User: The target is a nuclease from Pseudomonadota, possibly a single domain of it.

Target sequence: MGHWFLYLLECRDGSYYAGISTDVEARFRAHLAGKGARYTRAHPPLRILGMRVYADRAAASRAEWQIKQQPRERKLAWLLHAGETRP

Starting binder sequence: SELEEEIELVEFRIRVNERIIALARAHIRELRRKMARGEMDREEAEELIRVLERLIRKLRRRIRELRARLRELRRRLAAQ

Co-folded model of the target and the binder:
Amino acid sequence: MGHWFLYLLECRDGSYYAGISTDVEARFRAHLAGKGARYTRAHPPLRILGMRVYADRAAASRAEWQIKQQPRERKLAWLLHAGETRP
Amino acid sequence: SELEEEIELVEFRIRVNERIIALARAHIRELRRKMARGEMDREEAEELIRVLERLIRKLRRRIRELRARLRELRRRLAAQ
């Protein structure tokens, strides 16, 4: 059961951060404690904007790469519609 | 104070878990919609729904534990 979640955070400065984890709550708390990522130490997280589950780490990693390619203003919409981007 | 700070942390954790539950429910609704429209393999969607339902149950238990902790902290603060 190798299920992974993609999550999107809003940071206090208005920027967004995307990551993957098997436990979103624990990962978010790590970000708040300054133990999550270099980016979120410089840009403190504020809230979780979105989350999606994927069948495995590979699928979640591909989705993480894709959301990171989106401009900030399109990241949340991309996350909410990721399963609708089939050709 | 230390108690007041801990209370705020516990309250924040409750809100975070409630948000994750809401997001999990939204994803379940989308998975059901896709199944109904034939846009996703039924067994694959049902597996993900079961994962999300399990997460919701886990987080509801965690919220109950946090609320119990919150009540204890509030009693201690009132006794100062």

All structures and binding outcomes here are predictions from modeled complexes, not measurements.

Is the R13Y, I20H, L23I variant going to bind the target worse?

Expert: Yes, far worse, by prediction. On the binder's first helix, Arg13 forms a salt bridge with target Glu25, Ile20 lies against target Val24, Glu25, Ile48 and Met51, and Leu23 rests on the strand from Leu49 to Met51. With all three replaced, no reliable binding arrangement emerges.

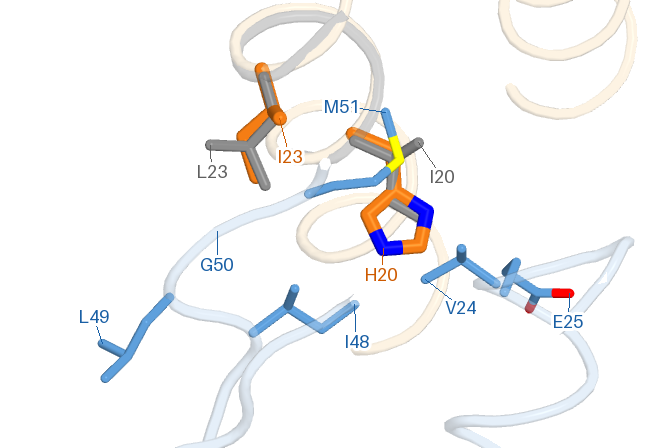
I20H and L23I, overlaid on the earlier pose near target Val24, Ile48 and Met51, with old side chains gray, new ones orange and target residues blue. These views use one predicted model apiece and draw its polar contacts as dashes; the description keeps to bonds found in a majority of the models.

User: Say whether R13L, I20T and A24R hurt or help binding.

Expert: They hurt badly in the prediction, leaving the binder's placement uncertain. Leucine cannot pair with target Glu25, threonine offers less nonpolar surface than Ile20, and arginine puts a charge where Ala24 grazes target Met51. Any of these could contribute.

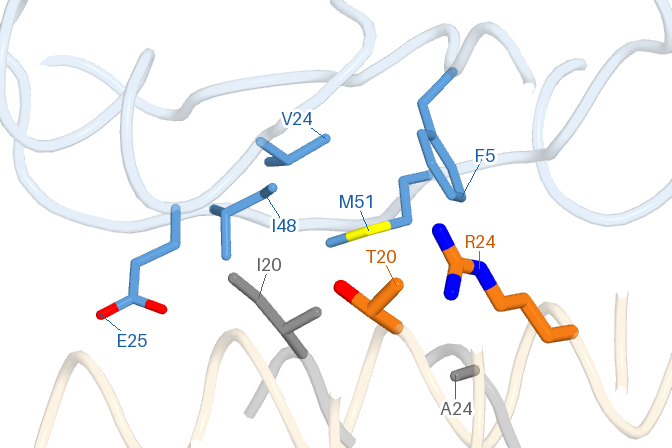
I20T and A24R near target Val24, Ile48 and Met51.

User: Does the E47K, L55I variant bind more tightly than the best design so far?

Expert: No, predicted binding is weaker. On the binder's second helix, Glu47 hydrogen-bonds to target His3, whereas Lys47 finds no lasting partner. Ile55 touches target Phe5 as leucine does, so the lost bond is a plausible cause.

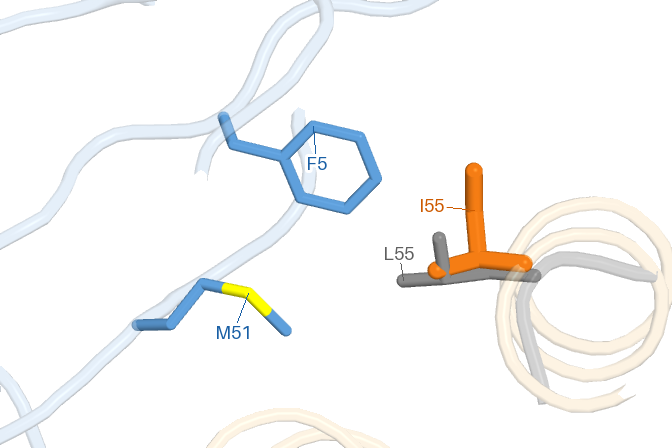
L55I beside target Phe5 and Met51.

User: After R19L and L52Q, does the binder attach better than before?

Expert: No, it is expected to attach much less well, with no convincing pose. Leucine cannot make Arg19's hydrogen bond to the backbone of target Ile48, and glutamine brings a polar group where Leu52 meets the nonpolar target Val53.

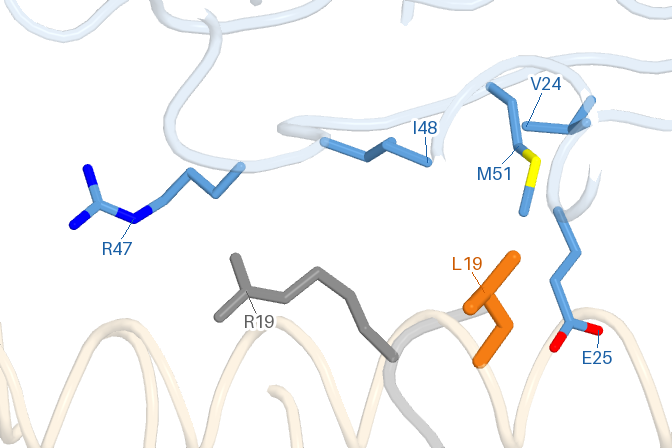
R19L near target Arg47 and Ile48.

User: Will R19Q, E39W and L55I make binding worse?

Expert: Yes, the prediction is worse. Gln19 only brushes target Ile48, losing the backbone bond. In the binder's loop, Trp39 trades a glancing contact with target Arg86 for one with Thr85, so its large ring adds little. Ile55 still meets target Phe5.

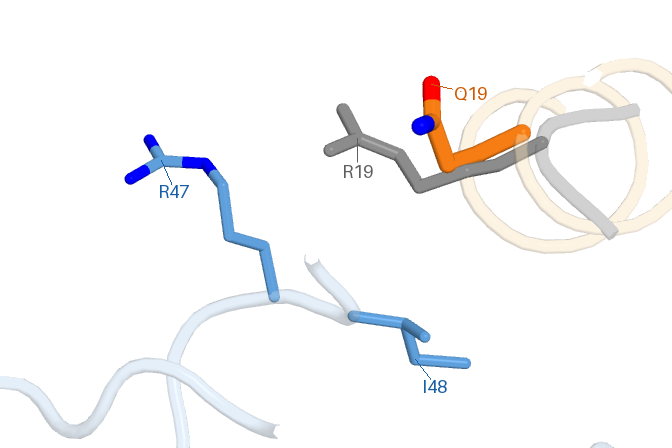
R19Q beside target Arg47 and Ile48.

User: Do L23H and R62V hurt or help?

Expert: They hurt predicted binding severely. The more polar His23 keeps target Leu49 and Gly50 but loses Met51, and Val62 gives up arginine's salt bridge to target Glu25. The binder also loses Arg19's backbone bond and Ile20's contact with Met51, suggesting a wider disturbance.

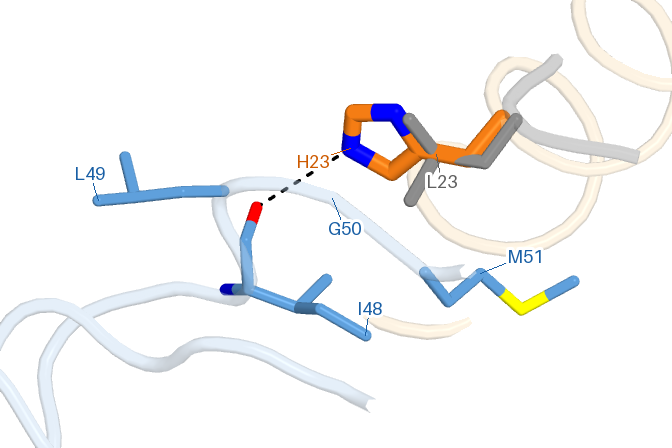
L23H beside target Leu49, Gly50 and Met51.

User: Is binding tighter with V16L and L52I?

Expert: No, it is predicted to be far weaker. Leu16 extends valine's contact with target Phe28 to Glu25 and Ile48, and Ile52 stays on target Val53. Binder Glu47 stops nestling against target His3, but the contacts hardly explain so large a drop.

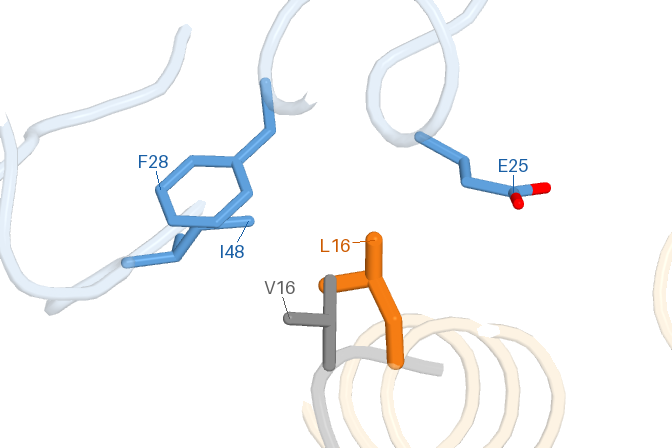
V16L among target Glu25, Phe28 and Ile48.

User: Does the binder attach better after H27L and V51S?

Expert: No, much less well in the model. Binder His27 lies against target Arg52 and Val53 and hydrogen-bonds to the Val53 backbone. Leu27 adds contact with target Met51 but loses that bond, which may matter more. Ser51 stays beside target His3 and gains a hydrogen bond to it, without rescuing the variant.

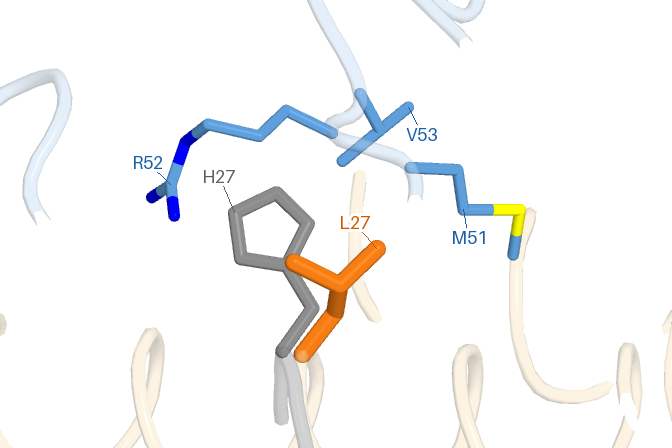
H27L beside target Met51, Arg52 and Val53.

User: Is the R13E, R33N variant going to bind worse?

Expert: Yes, far worse, as modeled. Binder Arg13 pairs with target Glu25 while sitting near the like-charged Arg29. Glu13 reverses this, pairing with Arg29 and facing Glu25's negative charge. Position 33 has no stable contact either way, so Glu25 appears to be the more valuable partner.

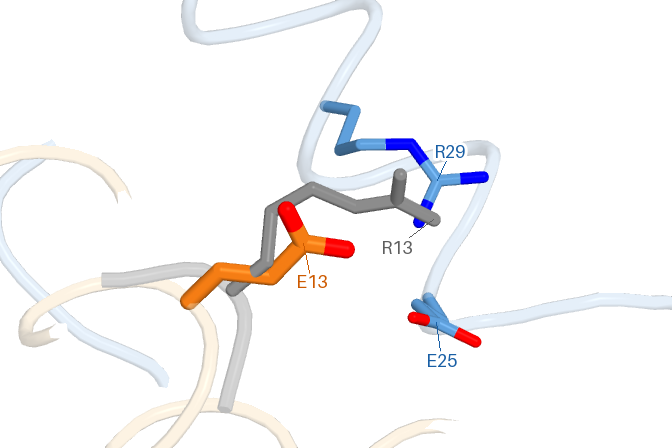
R13E near target Glu25 and Arg29.

User: Say whether H27L with L52F hurts or helps.

Expert: The pair is predicted to hurt greatly, and no dependable pose is found. Leu27 again cannot bond to the backbone of target Val53, while phenylalanine may fit poorly where binder Leu52 touches that same residue.

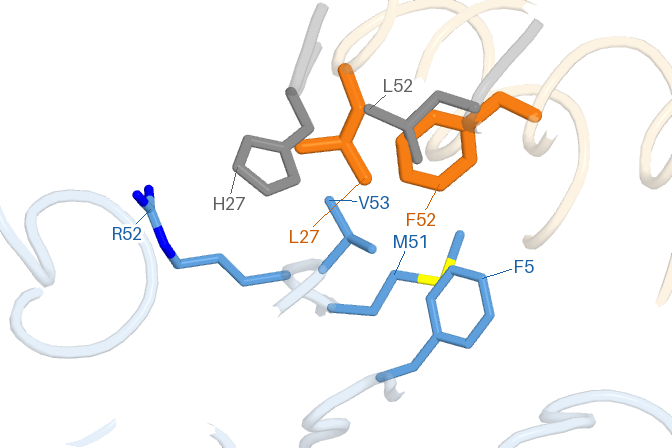
L52F and H27L near target Phe5, Arg52 and Val53.

User: Does the R19V, H27W variant bind more tightly than the best design so far?

Expert: No, computed binding is far weaker, and the binder's position is unresolved. The changes replace the side chains that bond to the target backbone at Ile48 and Val53. Valine cannot make such a bond, and tryptophan may be too bulky to take histidine's place.

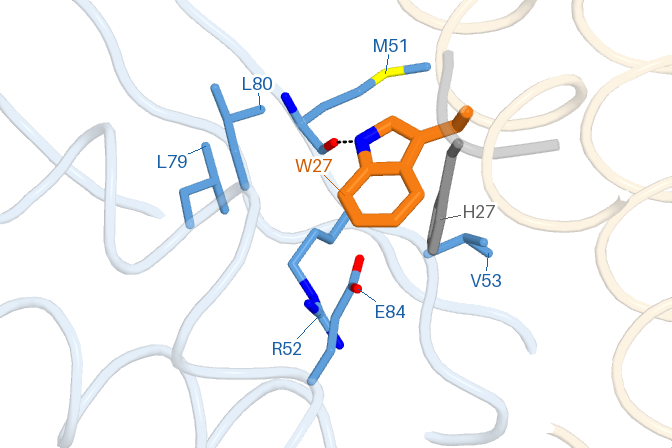
H27W near target Met51, Arg52 and Val53.

User: After M40Y and V51Q, is attachment better?

Expert: No, it is predicted to be much poorer. In the binder's loop, Tyr40 skims target Thr85 and Pro87, where methionine has no regular partner. Gln51 keeps valine's contact with target His3. Its length or polarity may be unsuitable, but the contacts leave the drop unexplained.

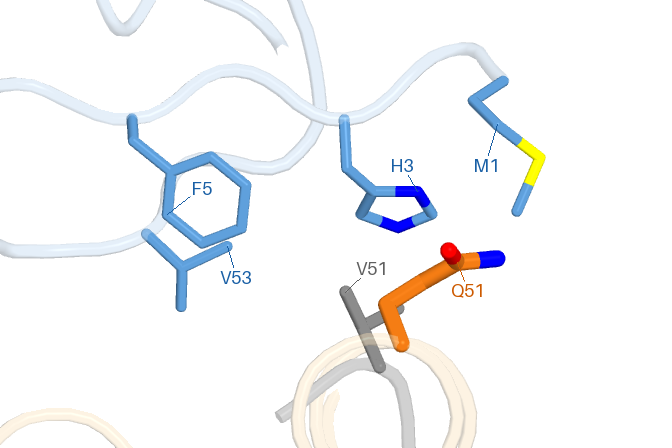
V51Q near target His3, Phe5 and Val53.

User: Are R19Q and L23I going to weaken binding?

Expert: Yes, they are expected to. Gln19 loses the backbone bond and only grazes target Arg47 and Ile48. Ile23 keeps target Gly50 and Met51 but exchanges Leu49 for Ile48, and binder Ile20 leaves target Val24. New contacts elsewhere, including binder Phe12 with target Leu46, evidently do not compensate.

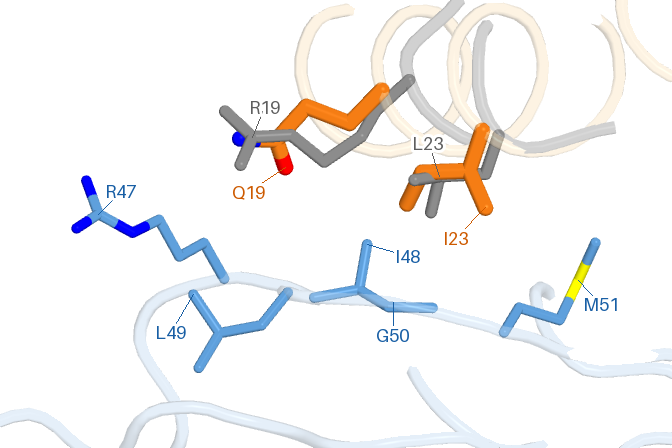
L23I and R19Q along the target from Arg47 to Met51.

User: Do I20Y, R33S and R54V help or hurt?

Expert: They hurt, according to the prediction. Tyr20 retains target Val24, Ile48 and Met51 but loses Glu25. Ser33 stays clear of the target, and Val54 drops arginine's faint touch on target Met1. The tyrosine ring may fit less well, though its effect is not isolated.

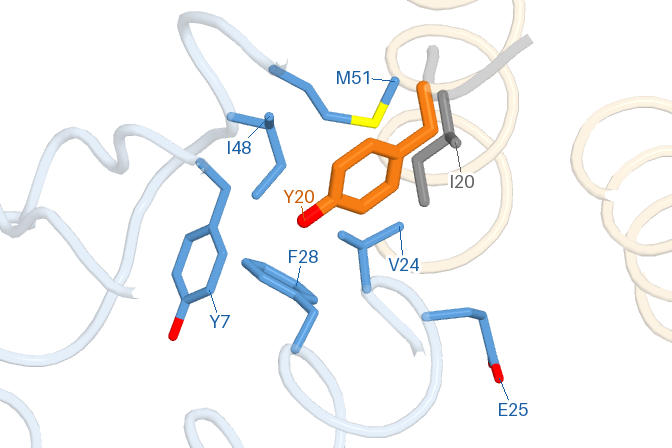
I20Y among target Val24, Ile48 and Met51.

User: Does the V16F, H27E, L59A variant bind more tightly?

Expert: Yes, it is predicted to bind more tightly, and it becomes the best design so far. Where valine touches only target Phe28, Phe16 also reaches Val24, Glu25 and Ile48, while binder Ile20 keeps just Val24. The ring plausibly fills this largely nonpolar patch better. Glu27 preserves the bond to target Val53's backbone and sits against the positive Arg52. Position 59 has no consistent contact before or after. No single change can take the credit.

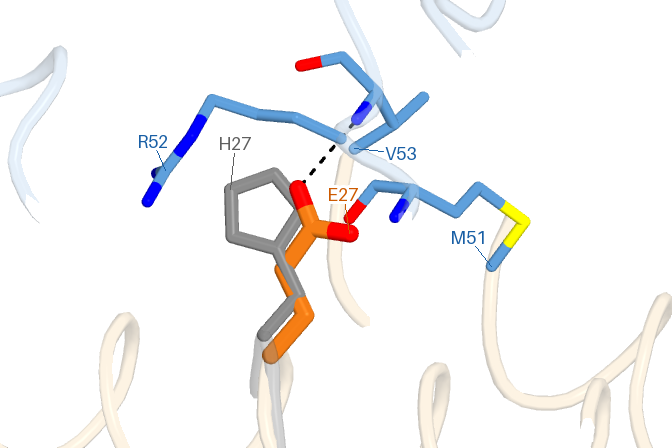
H27E beside target Arg52 and Val53.

User: With those changes kept, does the binder attach better after I20E and E27D?

Expert: No, predicted attachment is far poorer, with no trustworthy pose. Glu20 puts a charge where isoleucine meets target Val24, close to the acidic Glu25. Asp27 is one carbon shorter than glutamate and may not reach the backbone of target Val53.

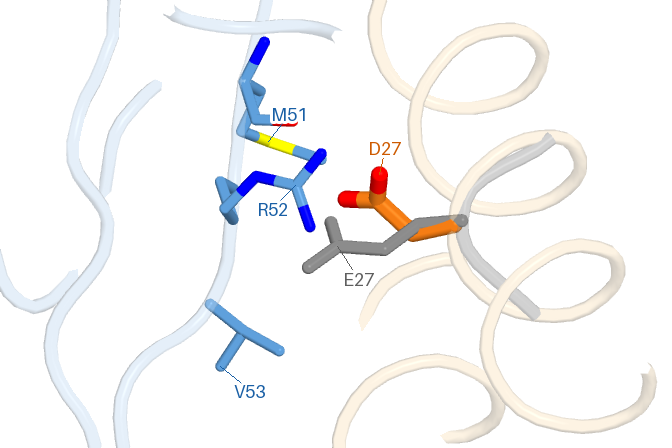
E27D, overlaid on the earlier pose, near target Arg52 and Val53.

User: Is the F12Y, R19L, A24W variant going to bind worse?

Expert: Yes, far worse in the model. Tyr12 keeps target Leu32 and trades Arg12 and Leu46 for Phe28. Leu19 touches target Ile48 without the hydrogen bond, and Trp24 presses on target Phe5 and Met51. Binder Glu27 gains a salt bridge with target Arg52, but the Arg13 bridge to Glu25 and the binder's Glu47–His3 and Leu52–Val53 contacts disappear. The bulky tryptophan may shift the helices.

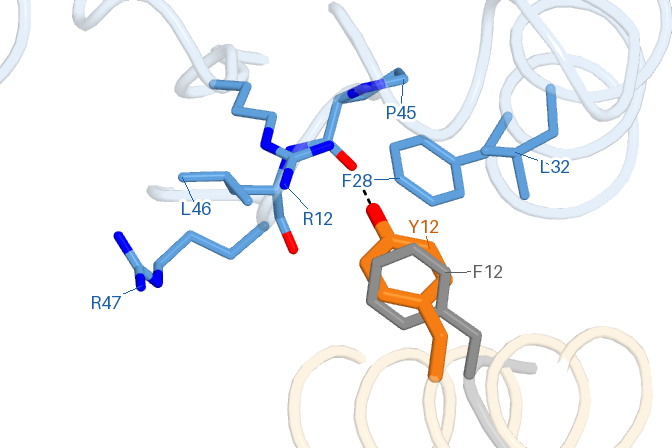
F12Y near target Arg12, Phe28, Leu32 and Leu46.

User: Say whether F12I and R19T hurt or help.

Expert: They help predicted binding, and both are kept. Ile12 rests on target Phe28 and Leu32, leaving Arg12 and Leu46, and binder Glu8 gains a salt bridge with that arginine. Thr19 touches target Ile48 without the backbone bond, so that bond is dispensable here. Binder Ile20 leaves target Val24, and binder Lys58 loses its bridge to target Asp23. Snugger packing or the new bridge might outweigh these losses.

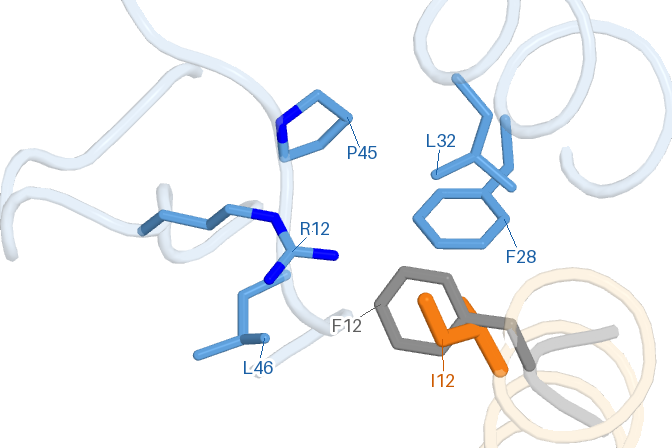
F12I near target Arg12, Phe28 and Leu32.

User: Which design is best overall, and what does this target want from a binder?

Expert: The best carries F12I, V16F, R19T, H27E and L59A. It has a confidently modeled interface and is predicted to bind better than the starting design.

Final sequence: SELEEEIELVEIRIRFNETIIALARAEIRELRRKMARGEMDREEAEELIRVLERLIRKARRRIRELRARLRELRRRLAAQ

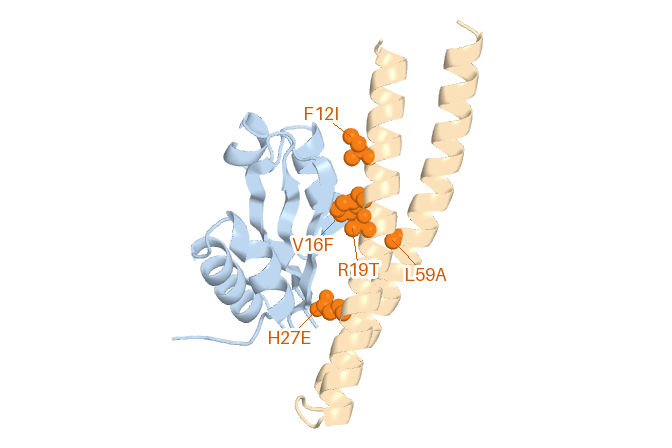
The final complex, with the target pale blue, the binder pale orange and side chains differing from the start as orange spheres.

The predictions favor a first helix with Ile12 against target Phe28 and Leu32, an aromatic Phe16 across Val24, Phe28 and Ile48, a compact Thr19 on Ile48, and Leu23 along Gly50 and Met51. Position 27 seems to need a polar side chain that reaches the backbone of target Val53, as glutamate and histidine do.

On the second helix, they favor nonpolar Leu48, Val51, Leu52 and Leu55 over target His3, Phe5, Met51 and Val53, with Glu47 beside His3. Binder Arg13 and Arg62 both pair with target Glu25, and binder Glu8 with target Arg12.

They disfavor variants that remove those two binder arginines, put polar or charged groups at 20, 23 or 52, enlarge Ala24, or place leucine, tryptophan or aspartate at 27. Every variant combines changes, so these preferences are inferences, and extra contacts alone do not ensure better predicted binding.